The surface of Immunity protein 50 covered by this binder, a 124-residue nanobody, was made of strands and their neighboring loops, where acidic side chains lay among uncharged ones. All structures here were computed, and every statement about binding rests on a predicted score for the interface, not on a measurement.

Target sequence: MISHAELVESIFGYWPEFSDGRIEFFSFEQPGIVCLRIFYIDSNIQKAAAVSLRFTGVIDIDLSEVLSENVIDVLSVSSTSPAIVTIEGCYGLCGTFKCTSAEVTSVVPNNSFKADGYAAA

Starting nanobody: EVQLVESGGGLVQPGGSLRLSCAASGRTDGVTRMGWYRQAPGKGRELVAGIGTRGGRTGYADSVKGRFTISRDNAKNTLYLQMNSLRPEDTAVYYCAFRTRSETGGTVTTKYYWGQGTLVTVSS

Folding the sequences together gives this model.
Amino acid sequence: MISHAELVESIFGYWPEFSDGRIEFFSFEQPGIVCLRIFYIDSNIQKAAAVSLRFTGVIDIDLSEVLSENVIDVLSVSSTSPAIVTIEGCYGLCGTFKCTSAEVTSVVPNNSFKADGYAAA
Amino acid sequence: EVQLVESGGGLVQPGGSLRLSCAASGRTDGVTRMGWYRQAPGKGRELVAGIGTRGGRTGYADSVKGRFTISRDNAKNTLYLQMNSLRPEDTAVYYCAFRTRSETGGTVTTKYYWGQGTLVTVSS
Repeated sequence: MISHAELVESIFGYWPEFSDGRIEFFSFEQPGIVCLRIFYIDSNIQKAAAVSLRFTGVIDIDLSEVLSENVIDVLSVSSTSPAIVTIEGCYGLCGTFKCTSAEVTSVVPNNSFKADGYAAA
Repeated sequence: EVQLVESGGGLVQPGGSLRLSCAASGRTDGVTRMGWYRQAPGKGRELVAGIGTRGGRTGYADSVKGRFTISRDNAKNTLYLQMNSLRPEDTAVYYCAFRTRSETGGTVTTKYYWGQGTLVTVSS
């Protein structure tokens, strides 16, 4: 379904829905390439990573509310062919598109993540 | 099938505070985001603050960060917007909106439910 999903799973132990993930990068390139980079934190296991995703064969784009900050509630990729990618934002970007291929292109763990270090105010 | 009623708008001086409430009734399963939008005269509707239903993560427009706080009371099925340090440019009709997602037969359907709006006027 998602190529190289194991790169994400090796960090978190599961494939996340990216709840509370922050979109750091979003692009659309013709003919039908969408890229996302999502900074995701699972505070229960104190793991965080920037996850880059590339979708190809993209059609039927119905995306809206791209803002200066875009925060995910759920990102999911269906098992259908073509796959339906759904982004449900708690703030900013939301909507759907279809793709023929989805892959993890990089995972960059954030080893400097601190639950208390930047709440210093 | 979700009804939203806003309250708490009014006239306030610059620097003042207001708290908006949005009472939800009807079927609220499937709600993925709750948010406050505003529309100033002659301008488009803009998302001011949002809160997700799973993690409680919040997000804010740059123009209101540090001044506005979105929150919810799950027991009362009510969404709040605490607005502090109000400015004349915050004058707008404020709308509560619930975004829902449903899946039927492999088809994903997204729908927004809107309240009627509550006017906030910040007079200099």

Residues are numbered sequentially along each chain, not by an antibody scheme. At the start, the binder's CDR2 lay against the target's Glu17, Asp20 and Asp73, and its CDR3 against Thr86, Glu88 and Cys94. CDR1 and the framework met a stretch that included the target's Glu65, Leu67 and Tyr91. Each design was built on the current lead and compared with it.

## Design 1: positions 101 and 109

In CDR3, Arg101 to Ile was paired with Thr109 to Ser. The arginine had rested on the target's Thr86 and formed a salt bridge with Glu88, while the threonine had no lasting contact. The design was predicted to bind better and became the current lead.

Ile101 only grazed the target's Thr86 and Thr96, and Ser109 stayed free. Elsewhere, binder Arg54 lost its salt bridge to Glu17, but Val108 settled on the target's Ile84, Thr110 hydrogen-bonded to its Asp62, and Arg57 gained a backbone hydrogen bond with its Asp73. The loops may have seated better, though neither change could be credited alone.

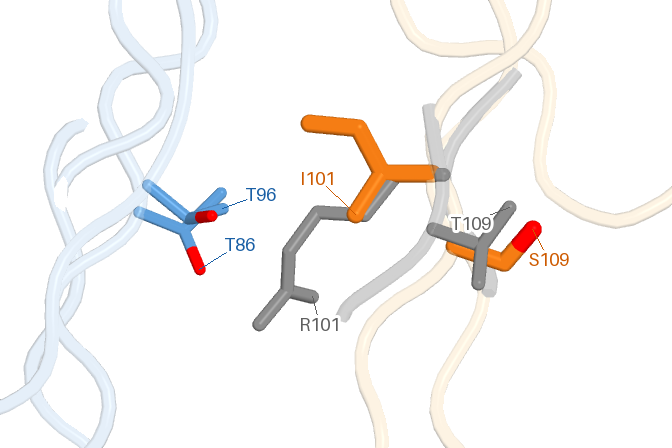
Arg101 to Ile and Thr109 to Ser near target Thr86 and Thr96, with the old binder laid onto the new pose, old side chains in gray, new ones in orange and target residues in blue. The close-ups each come from a single predicted structure, whose polar contacts are dashed; the description keeps to bonds found in a majority of the models.

## Design 2: positions 53 and 101

Thr53 to Ile altered a CDR2 residue that brushed the target's Asp73, and Ile101 to Arg reversed the earlier change beside Thr86 and Thr96. Predicted affinity was much lower.

Arg101 recovered its salt bridge to Glu88, and Ile53 made a backbone hydrogen bond with Asp73. However, binder Arg54 traded Glu88 for Glu17, and binder Leu47 and Gly56 lost backbone hydrogen bonds to Tyr91 and Asp73, respectively. The added salt bridges apparently did not make up for these shifts.

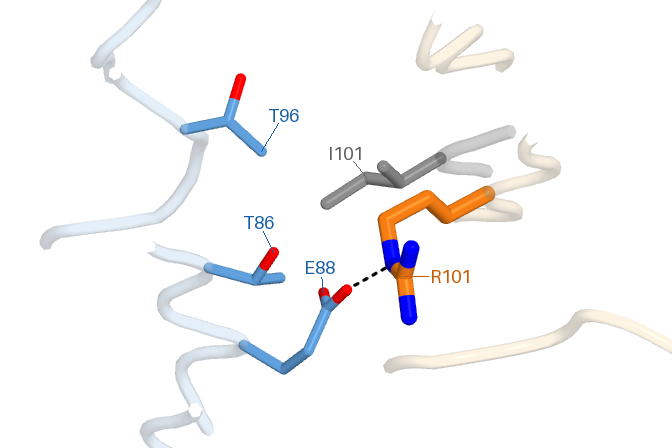
Ile101 to Arg, with target Thr86, Glu88 and Thr96.

## Design 3: positions 32 and 50

This design combined Thr32 to Leu in CDR1 with Gly50 to Asn in CDR2. Thr32 had leaned on the target's Glu88, and Gly50 lightly touched Cys90 and Tyr91. The calculation strongly disfavored the pair.

No reliable pose emerged, so the new contacts were unknown. A side chain at 50 may have lacked room, or leucine may have been a poor neighbor for the acidic Glu88.

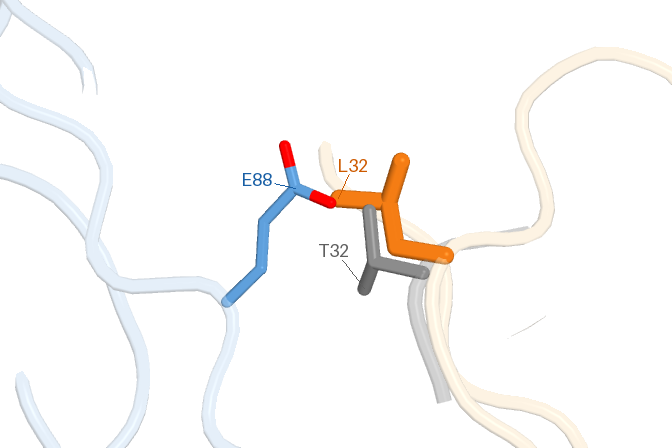
Thr32 to Leu beside target Glu88, with the variant laid onto the earlier design's pose.

## Design 4: positions 50 and 101

Gly50 to Leu came with Ile101 to Leu. The old residues made only faint contact, the glycine with the target's Cys90 and Tyr91 and the isoleucine with Thr86 and Thr96. The design was predicted to bind far worse.

Again the binder could not be placed with confidence. Both designs that replaced Gly50 had ended this way, suggesting a tight space there, although each carried a second change.

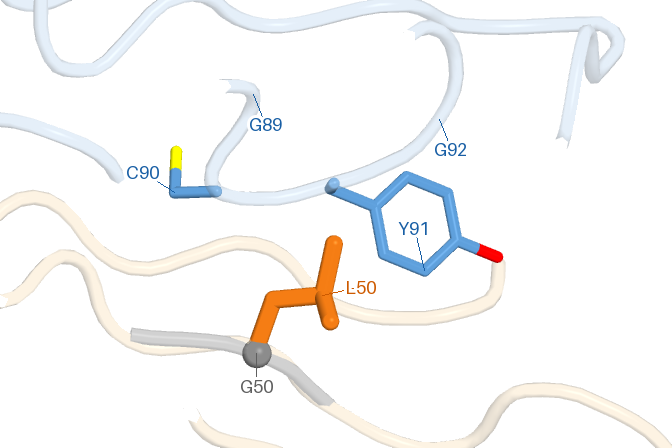
Gly50 to Leu beside target Gly89, Cys90, Tyr91 and Gly92, with the variant laid onto the earlier design's pose.

## Design 5: positions 99 and 112

Arg99 to Ile and Tyr112 to Glu both fell in CDR3. Arg99 had lain against the target's Cys94, and Tyr112 hydrogen-bonded to its Glu65. The result was greatly inferior by the score.

Neither new residue kept a stable contact. The binder also lost backbone hydrogen bonds from Gly56 and Arg57 to Asp73, and the bond from Thr110 to the target's Asp62. Glutamate was probably repelled by Glu65, and isoleucine may have been too short to lie on Cys94.

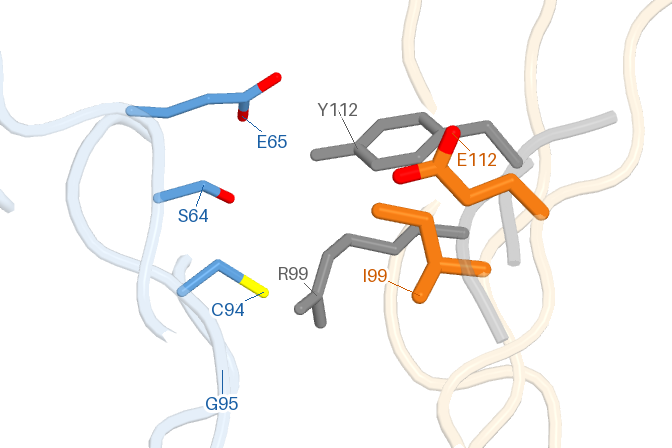
Tyr112 to Glu and Arg99 to Ile, with target Ser64, Glu65, Cys94 and Gly95.

## Design 6: positions 59 and 110

Gly59 to Met changed a CDR2 residue that skimmed the target's Cys90 and Tyr91. Thr110 to Arg changed the CDR3 residue hydrogen-bonded to the target's Asp62. Together they were predicted to be very harmful.

The model gave no trustworthy pose. Arginine can pair with aspartate, but it is much longer than threonine, and either it or the methionine could have crowded the interface.

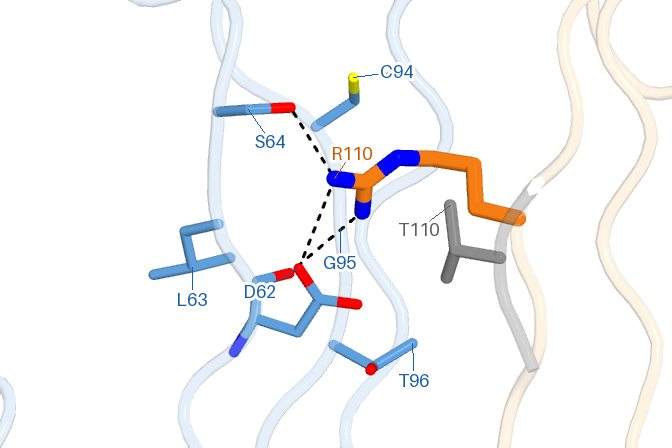
Thr110 to Arg, with target Asp62, Ser64, Cys94 and Thr96.

## Design 7: positions 53 and 59

Thr53 to Ser and Gly59 to Ser were made in CDR2, where the threonine just reached the target's Asp73 and the glycine just reached Cys90 and Tyr91. Predicted affinity fell sharply.

The pose was too uncertain to read. Since both methionine and serine at 59 accompanied such a result, glycine may have been needed for close approach or backbone shape. The loss of the methyl group at 53 could also have mattered.

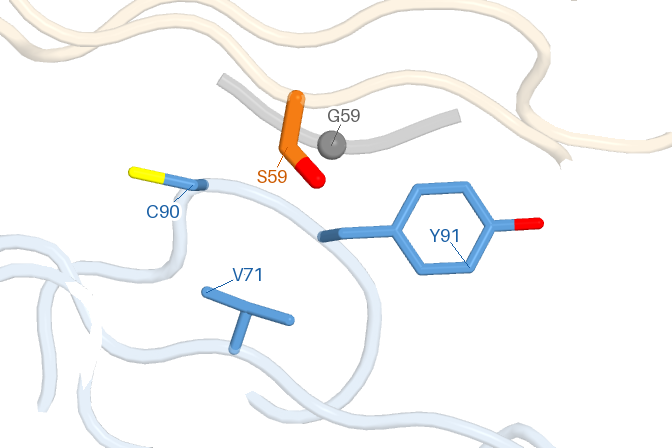
Gly59 to Ser, with target Val71, Cys90 and Tyr91.

## Design 8: positions 55 and 111

Gly55 to Arg in CDR2 was joined by Lys111 to Tyr in CDR3. Gly55 had a backbone hydrogen bond with the target's Asp73, and Lys111 had no regular partner. This design was predicted to bind far better and took over as the current lead.

Arg55 kept the backbone bond, lay against the target's Ser19 and Val74, and formed a salt bridge with Glu17. Tyr111 remained off the target. A long, positive side chain reaching an acidic patch was the likelier explanation, though the two changes were not tested separately.

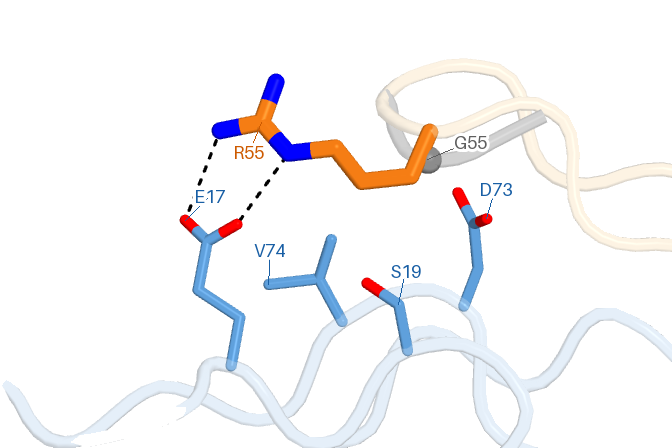
Gly55 to Arg, with target Glu17, Ser19, Asp73 and Val74.

## Design 9: position 57

Arg57 to Leu was the only change. This CDR2 arginine had stretched over the target's Ser19, Asp20 and Asp73, with a backbone hydrogen bond to the last. The design was heavily disfavored by the calculation.

Leu57 kept that bond and touched Asp20 and Cys90, but no longer packed against Ser19 or Asp73. Binder Gly106 also lost its backbone bond to the target's Lys98. Even without a salt bridge, a long cationic residue probably suited the two aspartates better than a hydrocarbon did.

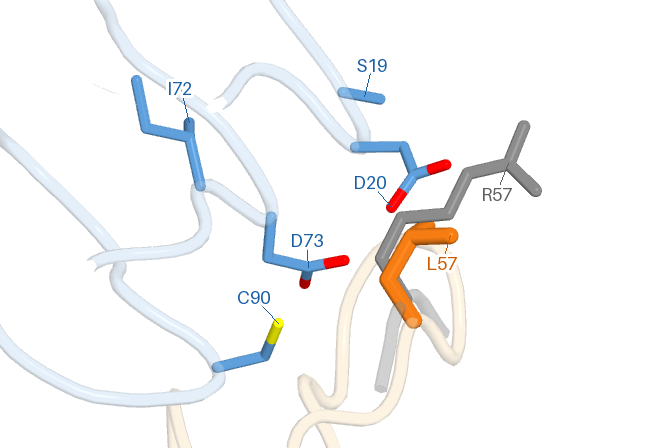
Arg57 to Leu, with target Ser19, Asp20, Asp73 and Cys90.

## Design 10: positions 55 and 99

Arg55 to Thr replaced the residue that bridged to the target's Glu17 and covered Ser19 and Val74. Arg99 to Gln replaced the one resting on Cys94. The design was predicted to bind worse.

Gln99 still lay on Cys94. Thr55 hydrogen-bonded to Ser19 and Asp73 but did not reach Glu17, and binder Gly56 and Arg57 lost their backbone bonds to Asp73. This pointed to position 55 as the more probable cause.

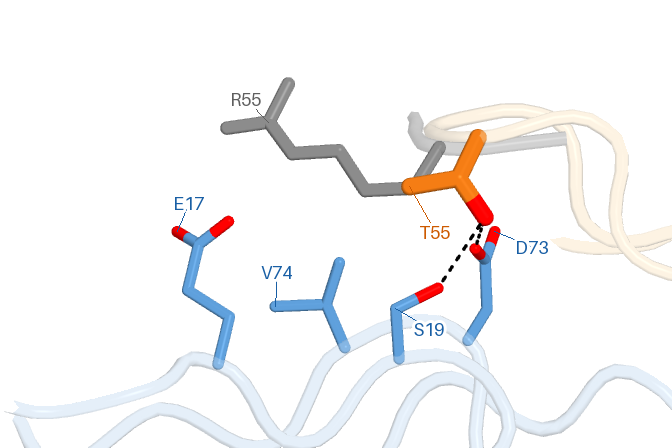
Arg55 to Thr, with target Glu17, Ser19, Asp73 and Val74.

## Design 11: positions 56 and 57

Gly56 to Arg and Arg57 to Lys altered neighbors that both had backbone hydrogen bonds with the target's Asp73. Arg57 also lay across Ser19, Asp20 and Asp73. Predicted affinity was lower.

The new residues kept the same partners, so the contacts did not explain the drop. The loop may have preferred glycine's flexibility or arginine's broad, flat tip.

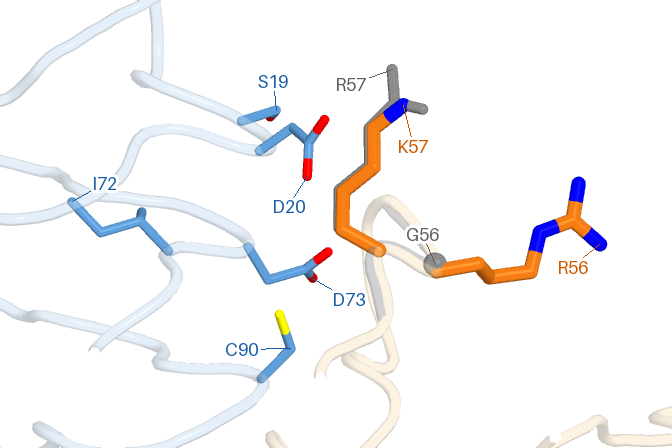
Arg57 to Lys and Gly56 to Arg, with target Ser19, Asp20 and Asp73.

## Design 12: position 99

Arg99 to Phe, made alone, changed the CDR3 residue lying on the target's Cys94. It was predicted to be helpful, and the design became the current lead.

Phe99 covered both Cys94 and Gly95. Binder Ile101 also closed onto Gly95, and Thr110 added packing and a backbone hydrogen bond with the target's Asp62. A flat ring seemed to fit this uncharged loop well, offering a broad face that arginine, isoleucine and glutamine had not matched.

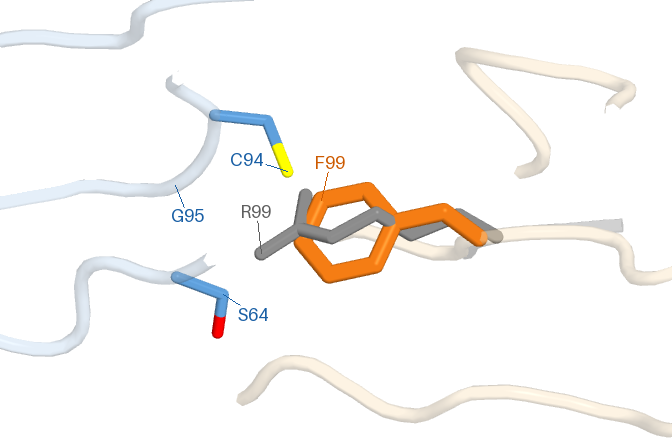
Arg99 to Phe, with target Ser64, Cys94 and Gly95.

## Design 13: position 101

Ile101 to Val shortened a side chain that now sat against the target's Gly95 and Thr96. The change was predicted to be harmless but no gain, and the current lead kept isoleucine.

Val101 touched Thr86 and Thr96 instead. Either branched, nonpolar residue appeared able to pack against these threonines and their surroundings.

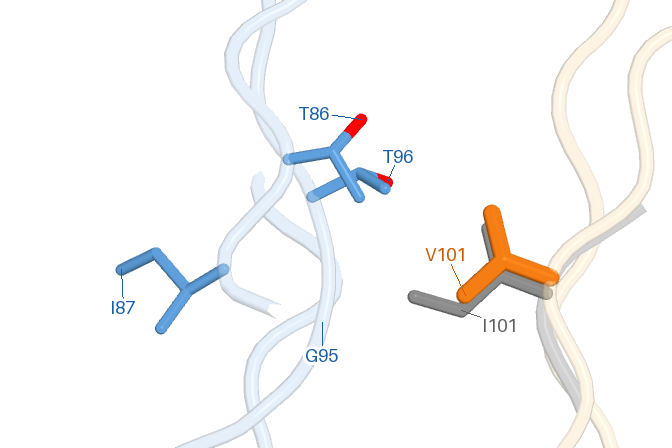
Ile101 to Val, with target Thr86, Gly95 and Thr96.

## Design 14: positions 55 and 112

Arg55 to Thr was combined with Tyr112 to Ser. The arginine had paired with the target's Glu17 and touched Ser19, while the tyrosine lay on its Ser64 and Glu65. The design was far inferior by the score.

Thr55 again hydrogen-bonded to Ser19 and Asp73, and binder Gly56 and Arg57 again lost their backbone bonds to Asp73, although Arg54 picked up Glu17. Ser112 had no persistent contact. The drop was larger than in design 10, suggesting that the tyrosine ring contributed too, though the designs also differed at 99.

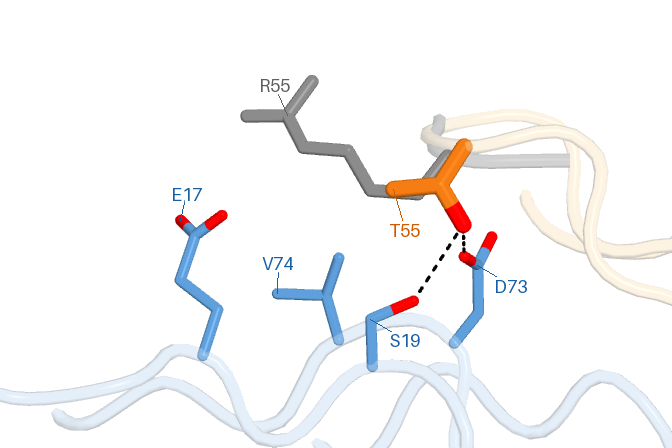
Arg55 to Thr, with target Glu17, Ser19, Asp73 and Val74.

## Design 15: position 51

Ile51 to Phe enlarged a CDR2 residue in marginal contact with the target's Cys90. Predicted affinity was about the same, and the change was not carried forward.

Phe51 likewise only grazed Cys90, so the extra bulk seemed to add nothing to the interface.

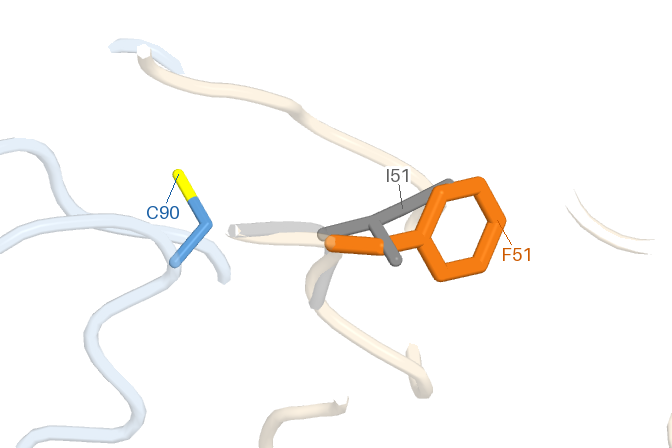
Ile51 to Phe, with target Cys90.

## What the target wanted

Design 12 was the best overall, with a confidently modelled interface, and was predicted to bind far better than the start. It carried Gly55 to Arg, Arg99 to Phe, Arg101 to Ile, Thr109 to Ser and Lys111 to Tyr.

Final nanobody: EVQLVESGGGLVQPGGSLRLSCAASGRTDGVTRMGWYRQAPGKGRELVAGIGTRRGRTGYADSVKGRFTISRDNAKNTLYLQMNSLRPEDTAVYYCAFFTISETGGTVSTYYYWGQGTLVTVSS

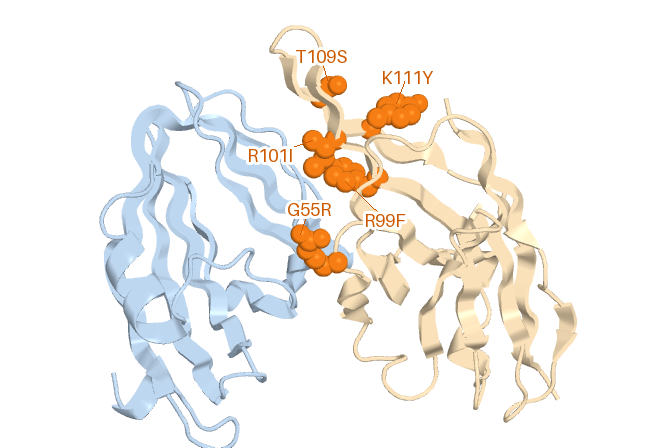
The whole final complex, with the target in pale blue, the binder in pale orange and side chains that differ from the start as orange spheres.

The predictions favored a basic CDR2 against the target's acidic patch: Arg55 reaching Glu17, Arg57 lying over Asp20 and Asp73, and the loop's backbone bonded to Asp73. In CDR3 they favored nonpolar packing, with an aromatic ring at 99 on the target's Cys94 and Gly95, and isoleucine or valine at 101 on Thr96. Binder Tyr112 on the target's Ser64 and Glu65, and Thr110 on its Asp62, stayed in place. So did untested binder contacts, including Arg33 and Tyr37 with the target's Glu65, Leu47 with Tyr91, and Lys65 with Glu69.

The clearest change to avoid, by the calculation, was leucine at binder position 57. Designs that shortened Arg55, replaced Tyr112 or Thr53, or added side chains at Gly50, Gly56 or Gly59 were also disfavored, although each of those warnings came from paired changes.